# A nanobody loop in the pocket of a fish peptidylprolyl isomerase

A tryptophan, surrounded by aromatic and aliphatic side chains, marks the hydrophobic pocket of our target, a peptidylprolyl isomerase from the fish group Clupeocephala. The binder is a nanobody (VHH). Every structure and outcome here is a computed prediction, and none comes from an experiment.

Target sequence: MGVEIETITPGDGRTFPKKGQTCVVHYVGSLTDGRKFDSSRDRDKPFRFKIGKQEVIRGWEEGVVQMSVGQRAKLTCSPDYAYGNKGHPGIIPPNATLIFDVELLGLE

Starting nanobody: QVQLQESGGGLVQAGGSLRLSCTTSGRTSRIKVISWFRQAPGEEREFVGAILWNGGSTDYADSVKGRFTISRDNAKNTFYLQMNSLKTEDTAVYYCAASRLYMARRSEDYDYWGQGTQVTVSS

Co-folded model of the target and the binder:
């Protein structure tokens, strides 16, 4: 398993994140039953992280690096690439597959 | 719309313990994560640890793992940072911060900040 990427909107196809760059994204994270657990869109402010620095779950480390600027994609992250068999009690169940709608707005 | 107030800072000898409090008020319904950061003079703010608003999961910086514990008072909107086995390098202003994102890690992911409380660890 790992991360599966399904393009919603194509990006420029040429500008990809490099290790150490800051990715600027909007995202919505959901469980497989449709429950939303996180959304940068709901706070109306993009989320920023440095790719290749383990600031985010493994599914994002491997998934977002494959996205080009402007791309919006559905990332389906297996539990091993997310929060594993422990999860986060009260929000992410054990062994949860996570679904992210991620839009790569830019690189900094 | 969200206010955070730290308390409990002070002077403590190396090897000692101190407990900081963070009292939250205002419109907290969208808050997902409470975190502690610290800043020594001339340094950038450093992530110390985080706890989910509901008190479930915690996460810690490697530099404080095993020594610091974050918890929530279930009856109040108060969060604690228990600091044990303090070292002189733990001297800093400690801030609590709140984010509307569960994935928040960087200081720019935090929407609301307290004014800070000074912790000084003497040798």
């Amino acid at each position: 398993m790992g991360v599966e990427i399904e393009t919603i909107t194509p990006g420029d196809g040429r500008t990809f994140p490099k290790k150490g760059q800051t990715c600027v994204v909007h995202y919505v994270g959901s469980l497989t039953d449709g429950r939303k657990f996180d959304s940068s869109r709901d706070r109306d402010k993009p989320f920023r992280f440095k790719i290749g620095k383990q600031e985010v779950i493994r599914g994002w480390e491997e998934g977002v690096v494959q996205m080009s600027v402007g791309q919006r994609a559905k990332l389906t992250c297996s539990p091993d690439y997310a929060y594993g068999n422990k999860g986060h009690p009260g929000i992410i169940p054990p062994n949860a597959t996570l679904i992210f709608d991620v839009e790569l707005l830019g690189l900094e | 719309q969200v206010q955070l107030q730290e308390s409990g800072g002070g002077l403590v000898q190396a090897g000692g313990s101190l407990r900081l409090s963070c009292t939250t008020s205002g419109r907290t319904s969208r808050i997902k994560v409470i975190s502690w950061f610290r800043q020594a003079p001339g340094e950038e703010r450093e992530f110390v640890g985080a706890i989910l608003w509901n008190g479930g999961s915690t996460d810690y910086a490697d530099s404080v793992k095993g020594r610091f514990t974050i918890s929530r008072d279930n009856a109040k909107n108060t969060f604690y940072l228990q600091m044990n086995s303090l070292k002189t390098e733990d001297t800093a202003v400690y801030y609590c911060a709140a984010s509307r994102l569960y994935m928040a890690r960087r200081s720019e992911d935090y929407d609301y900040w307290g004014q800070g409380t000074q912790v000084t660890v003497s040798s």

Numbering runs sequentially along each chain and follows no antibody scheme. The starting design, our first lead, meets the target mainly through CDR3. Its Met103 reaches the target's pocket tryptophan, Trp60, while its Tyr102 lies against target Phe37, Asp38 and Ile91. Each variant is made from the current lead and compared with it, and all mutations are in the binder.

## 1. Valine in place of Met103

Valine in place of Met103, in CDR3, ranks worse than the starting design. Methionine touches target Tyr27, Phe47, Val56 and Trp60, and its backbone hydrogen-bonds to target Asp38. The variant has no reliable pose, but a short, branched valine probably cannot reach as far into the pocket.

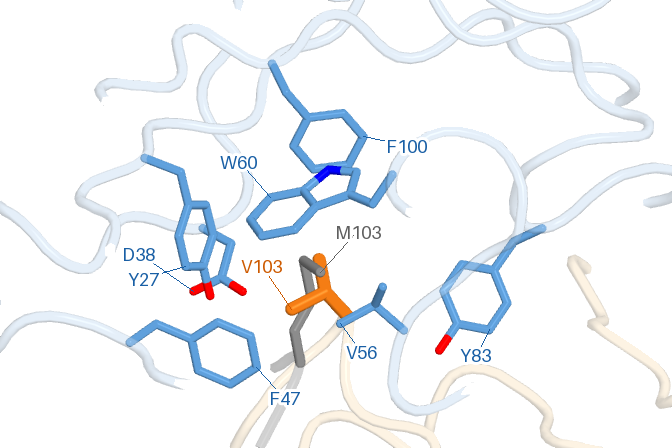
Valine (orange) in place of Met103 (gray), with target residues in blue, including Tyr27, Phe47, Val56 and Trp60. Dashes in these pictures mark polar contacts in a single prediction; the discussion ignores those that don't recur across predictions.

## 2. Asparagine in place of Leu101

Asparagine in place of Leu101 is predicted to be harmful. This CDR3 leucine nestles among target Asp38, Ser39, Ser40, Arg43 and Phe47. The new contacts are uncertain, but since asparagine is similar in size, its polarity is the likelier problem.

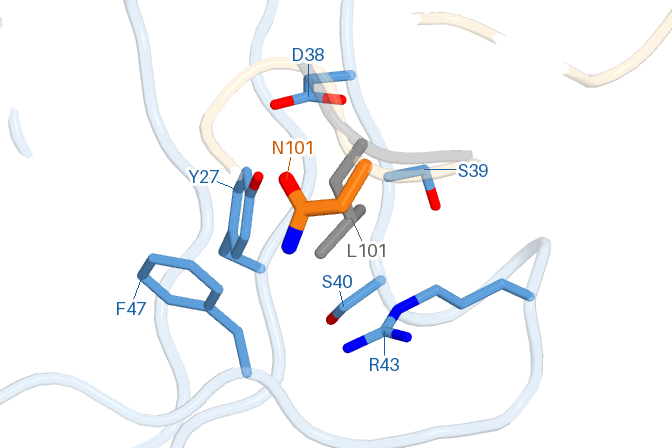
Asparagine in place of Leu101, overlaid on the lead's pose near target Asp38, Arg43 and Phe47.

## 3. Glycine in place of Asp109

With glycine in place of Asp109, the nanobody is expected to be a weaker binder. The CDR3 aspartate rests against target Phe47, whereas the variant cannot be placed with confidence. Glycine removes the side chain and may also loosen the loop.

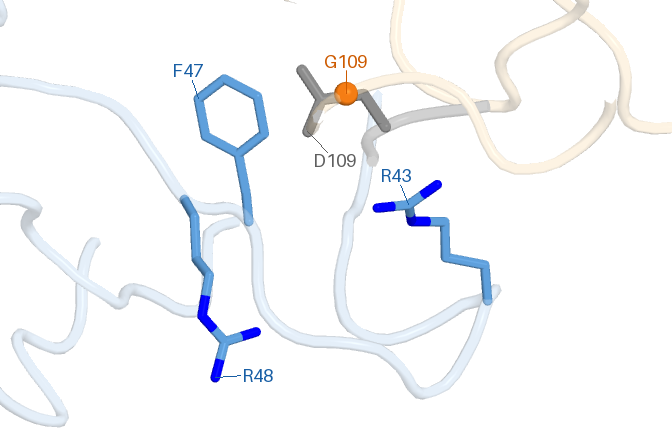
Glycine in place of Asp109, with target Arg43, Phe47 and Arg48.

## 4. Tryptophan in place of Leu101

Tryptophan in place of Leu101 ranks worse. No dependable pose emerges, so we can only infer that the indole is too bulky for the space leucine fills beside target Arg43 and Phe47.

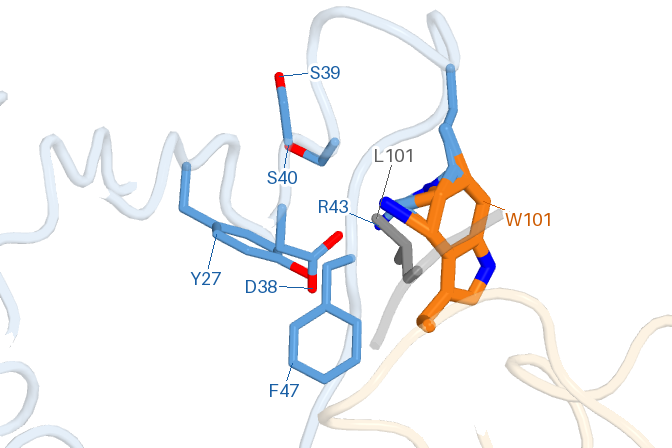
Tryptophan in place of Leu101, with target Tyr27, Asp38, Arg43 and Phe47.

## 5. Glutamine in place of Tyr110

Glutamine in place of Tyr110, late in CDR3, is predicted to be helpful, and this variant becomes the current lead. Tyrosine has no lasting contact with the target, while glutamine makes a backbone hydrogen bond to target Lys45. Binder Leu101 also gains contact with target Tyr27, and binder Asp109 gains a backbone hydrogen bond to target Arg43. Because the gains involve the backbone and other residues, the loop may simply be settling more closely.

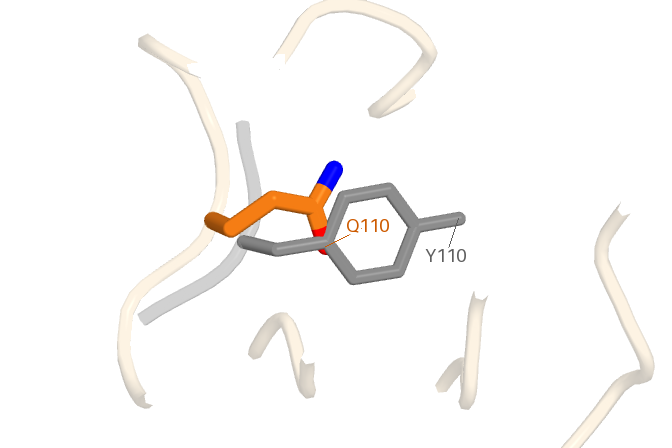
Glutamine in place of Tyr110, with no target residue near enough to draw.

## 6. Aspartate in place of Glu108

Aspartate in place of Glu108 ranks better and joins Gln110 in the current lead. Either residue at this CDR3 position makes a backbone hydrogen bond to target Lys45. The differences lie elsewhere: binder Met103 now reaches target Phe100, and binder Asp109 leans on target Arg48. Removing one methylene while keeping the charge may let the loop adjust its seating.

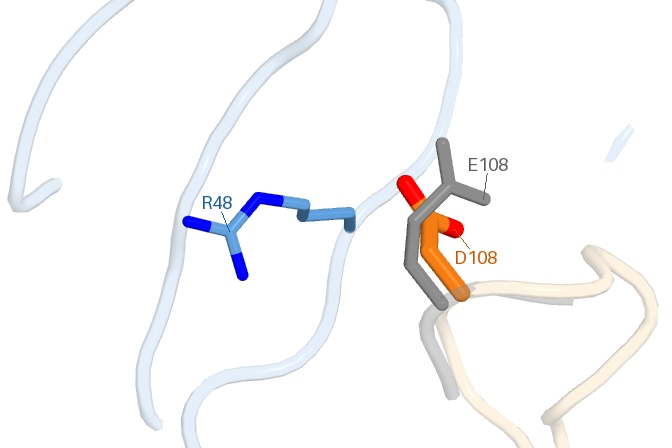
Aspartate in place of Glu108, with target Arg48.

## 7. Alanine in place of Ser57

Alanine in place of Ser57, in CDR2, is expected to give a much weaker binder. Serine in the current lead and alanine in the variant both only graze target His88 and Pro89, so these contacts do not explain the drop. In the starting design the serine hydrogen-bonds to that histidine, which hints that its hydroxyl matters.

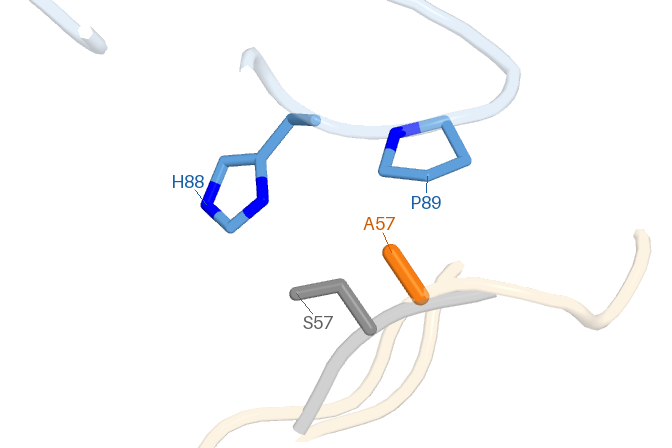
Alanine in place of Ser57, with target His88 and Pro89.

## 8. Phenylalanine in place of Leu101

The variant with phenylalanine in place of Leu101 ranks far worse. Leucine is now enclosed by target Tyr27, Asp38 to Ser40, Arg43 and Phe47, and the variant finds no convincing pose. As with tryptophan, hydrophobicity seems insufficient when it comes as a large, rigid ring.

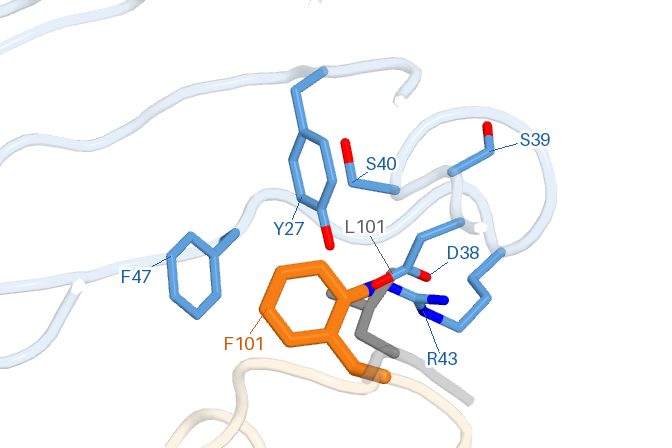
Phenylalanine in place of Leu101, with target Tyr27, Asp38, Arg43 and Phe47.

## 9. Tryptophan in place of Ser99

Tryptophan in place of Ser99 is predicted to be very harmful. Serine sits at the start of CDR3 and only brushes target Arg43. The variant's placement is unresolved, but so large a side chain could crowd the base of the loop. Light contact need not mean spare room.

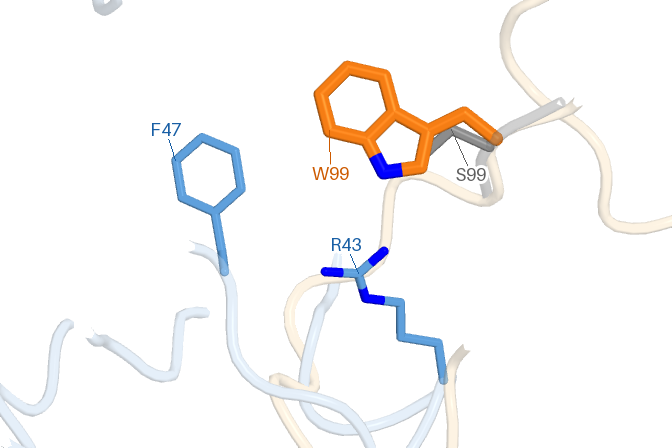
Tryptophan in place of Ser99, overlaid on the lead's pose near target Arg43 and Phe47.

## 10. Leucine in place of Met103

A weaker binder is expected with leucine in place of Met103. Leucine keeps the contact with target Tyr27 and the backbone hydrogen bond to target Asp38, but loses target Phe47, Val56, Trp60 and Phe100. The two side chains have similar volumes, so methionine's slender, flexible shape is probably what suits the pocket.

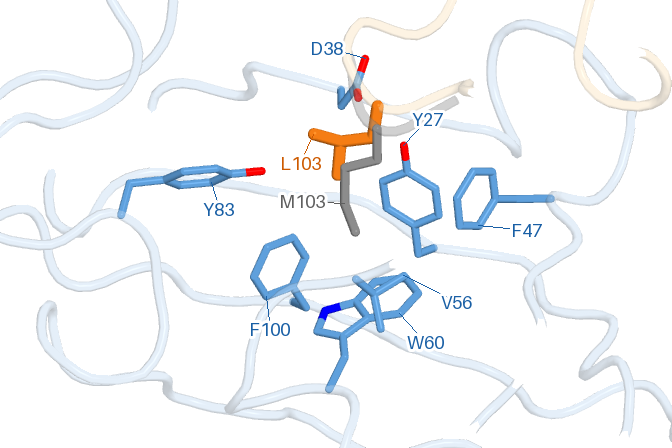
Leucine in place of Met103, with target Tyr27, Phe47, Val56, Trp60 and Phe100.

## 11. Tyrosine in place of Asp109

Tyrosine in place of Asp109 ranks far worse. In the current lead, aspartate forms a salt bridge and a backbone hydrogen bond with target Arg43, lies against target Phe47 and Arg48, and hydrogen-bonds to the latter's backbone. Tyrosine yields no trustworthy pose, and presumably a bulky, neutral ring cannot sustain this network.

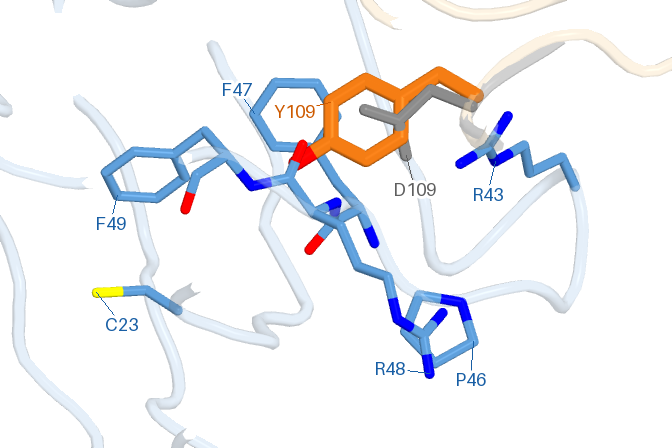
Tyrosine in place of Asp109, overlaid on the lead's pose near target Arg43, Phe47 and Arg48.

## 12. Leucine in place of Arg105

Leucine in place of Arg105 is expected to give a much stronger binder, and it enters the current lead alongside Asp108 and Gln110. Neither residue at this CDR3 position touches the target steadily, so the effect appears indirect. Binder Met103 gains contact with target Ile57, binder Ala104 meets target Phe47, and binder Arg106 is no longer near the like charge of target Lys50.

There are costs at target Arg43, where binder Arg100 and Asp109 lose hydrogen bonds involving the backbone and the two arginines' positive charges draw close. Fuller pocket packing, and less positive charge on a loop facing a basic surface, may outweigh these.

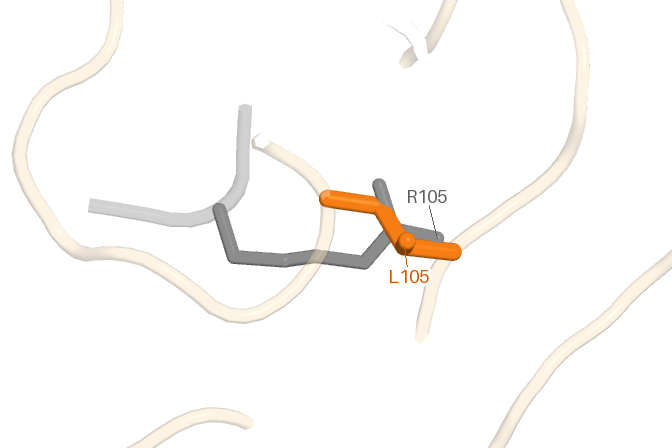
Leucine in place of Arg105, with no target residue near enough to draw.

## 13. Asparagine in place of Leu101

On this lead, asparagine in place of Leu101 ranks far worse. Asparagine hydrogen-bonds to target Tyr27 and Arg43, but of leucine's broad packing it retains only that arginine. The salt bridges from binder Lys32 to target Asp38 and from binder Asp109 to target Arg43 disappear, as does binder Tyr102's contact with target Phe37. The new hydrogen bonds apparently cannot repay the loss of a snug nonpolar fit.

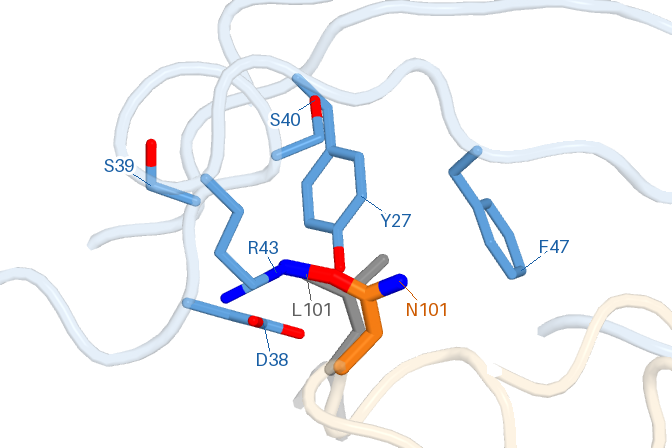
Asparagine in place of Leu101, with target Tyr27, Asp38, Arg43 and Phe47.

## 14. Asparagine in place of Asp109

Asparagine in place of Asp109 is predicted to be very harmful. The amide keeps the hydrogen bond to the backbone of target Arg48 and touches target Phe47, but the salt bridge to target Arg43 gives way to a backbone hydrogen bond. In CDR2, Leu52 and Ser57 lose their packing and hydrogen bond with target His88. Gains elsewhere, including a salt bridge from binder Arg106 to target Glu55, do not compensate. With size nearly unchanged, the missing charge is a likely cause.

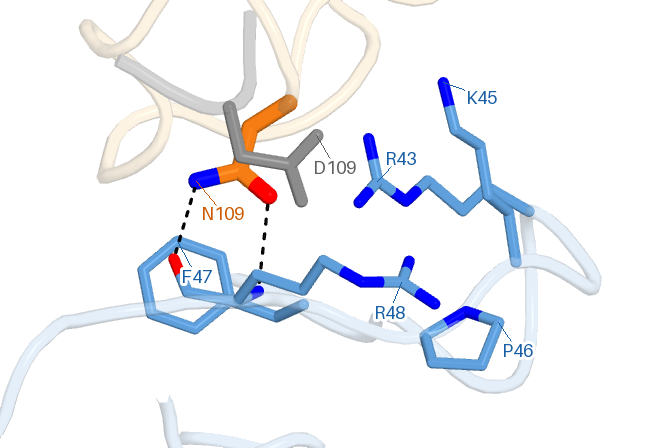
Asparagine in place of Asp109, with target Arg43, Lys45, Phe47 and Arg48.

## 15. Glutamate in place of Arg100

Glutamate in place of Arg100, in CDR3, ranks worse. The binder's arginine lies against target Arg43 despite their like charges, whereas glutamate only skims target Asp38 and Arg43. Binder Lys32 and Asp109 lose their salt bridges, and binder Asp108 comes near the like charge of target Glu55. Reversing a charge to relieve one repulsion can apparently cost more in the surrounding contacts than it gains.

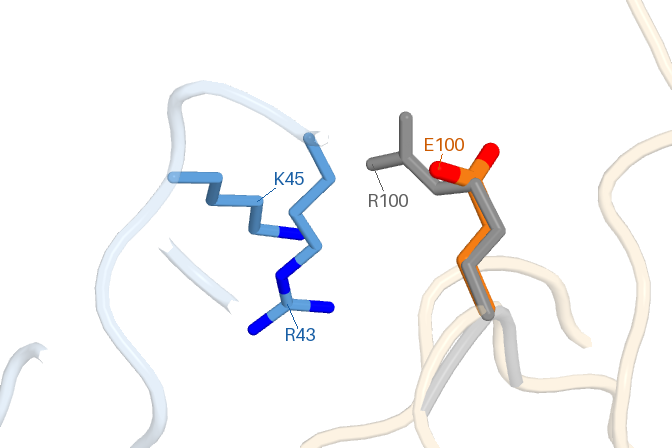
Glutamate in place of Arg100, with target Arg43 and Lys45.

## 16. Glutamate in place of Asp109

With glutamate in place of Asp109, a much weaker binder is expected. Glutamate preserves the salt bridge to target Arg43 and the contacts with target Arg48, and adds a backbone hydrogen bond to the former and contact with target Phe47. Binder Arg106 also pairs with target Glu55. However, binder Leu52 and Ser57 lose their hold on target His88, and binder Met103 loses target Ile57. The extra methylene may satisfy local partners by shifting the rest of the nanobody.

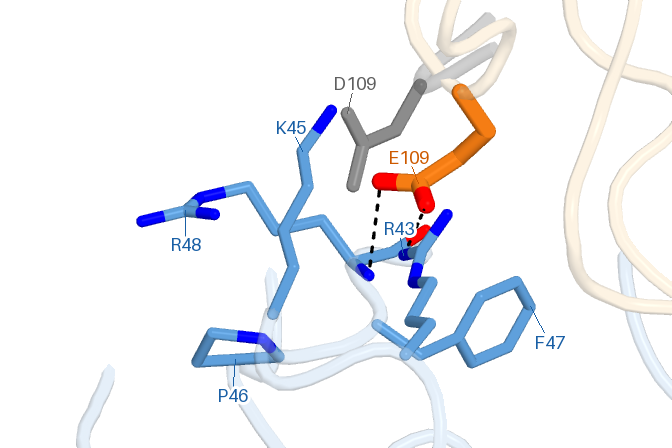
Glutamate in place of Asp109, with target Arg43, Lys45, Phe47 and Arg48.

## 17. Tryptophan in place of Ser107

Tryptophan in place of Ser107 ranks far worse. This CDR3 serine sits against target Phe47 and hydrogen-bonds to the backbone of target Arg48, while tryptophan makes no stable contact. Among other shifts, binder Leu52 gains target Ile91, but binder Met103 loses target Val56 and binder Ser57 loses its hydrogen bond to target His88. The indole probably cannot fit where serine does.

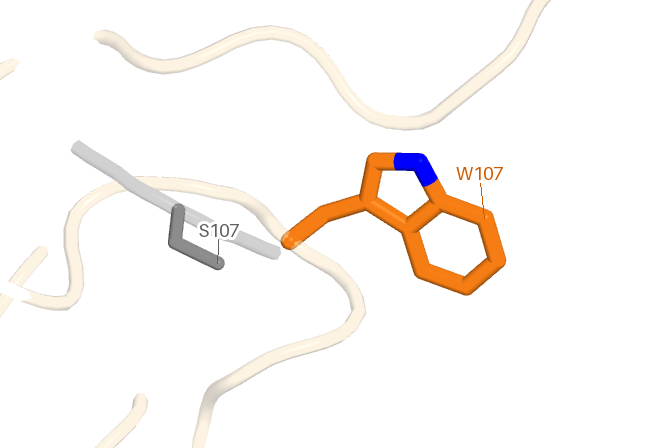
Tryptophan in place of Ser107, with the lead overlaid on the variant's pose and no target residue near enough to draw.

## 18. Valine in place of Met103

Valine in place of Met103 is predicted to be harmful on this lead. It keeps target Tyr27 and Phe47 and the backbone hydrogen bond to target Asp38, but misses target Val56, Ile57, Trp60 and Phe100. This supports the inference that the pocket rewards reach.

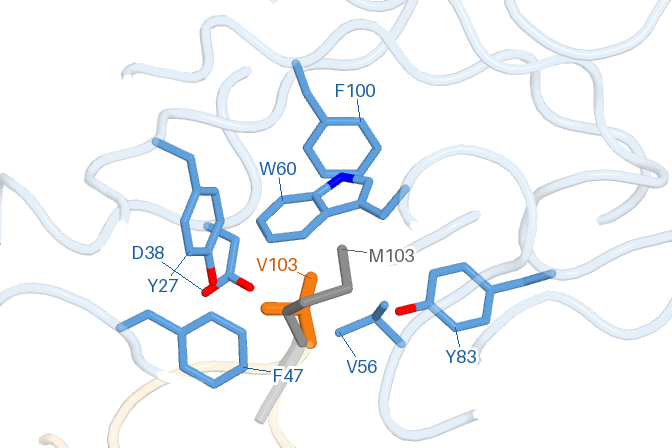
Valine in place of Met103, with target Tyr27, Phe47, Val56, Trp60 and Phe100.

## What this target wants from a binder

The best design overall is variant 12, with leucine in place of Arg105, aspartate in place of Glu108 and glutamine in place of Tyr110. It ranks far better than the start, and its interface is predicted with confidence.

Final nanobody: QVQLQESGGGLVQAGGSLRLSCTTSGRTSRIKVISWFRQAPGEEREFVGAILWNGGSTDYADSVKGRFTISRDNAKNTFYLQMNSLKTEDTAVYYCAASRLYMALRSDDQDYWGQGTQVTVSS

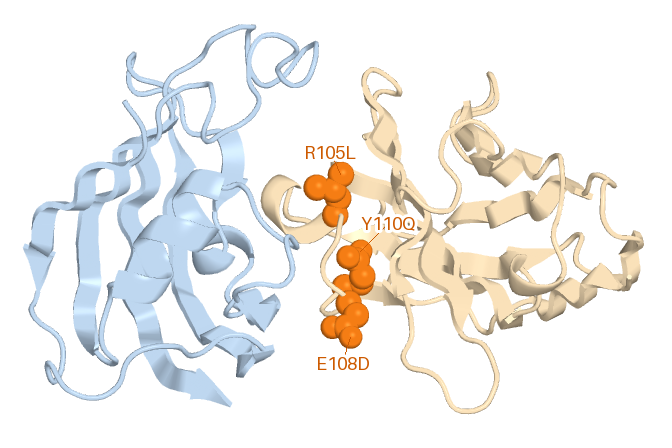
The final complex, with the target in pale blue, the binder in pale orange and the side chains that differ from the start as orange spheres.

The predictions favor a hydrophobic core in CDR3: a compact, aliphatic leucine at 101 and a long, flexible methionine at 103 that reaches target Trp60. Between them, Tyr102 supplies aromatic packing, though no variant tests it. The backbones of Tyr102 and Met103 hydrogen-bond to target Asp38.

Around this core, they favor short polar side chains on the binder. Asp109 appears to need both its charge and its length to engage target Arg43 and Arg48 without disturbing distant contacts. Serine is preferred to the replacements tried at 57, 99 and 107, and arginine to glutamate at 100. Binder Lys32, in CDR1, adds a salt bridge to target Asp38, and binder Asp111 pairs with target Arg43 and Lys45.

The predictions argue against aromatic bulk at binder positions 99, 101, 107 and 109, a polar amide at 101, and shorter, branched side chains at 103. The favorable mutations all lie at CDR3 positions with no steady target contact in the final model. This suggests keeping the side chains that carry the interface and tuning the neighbors that help position them.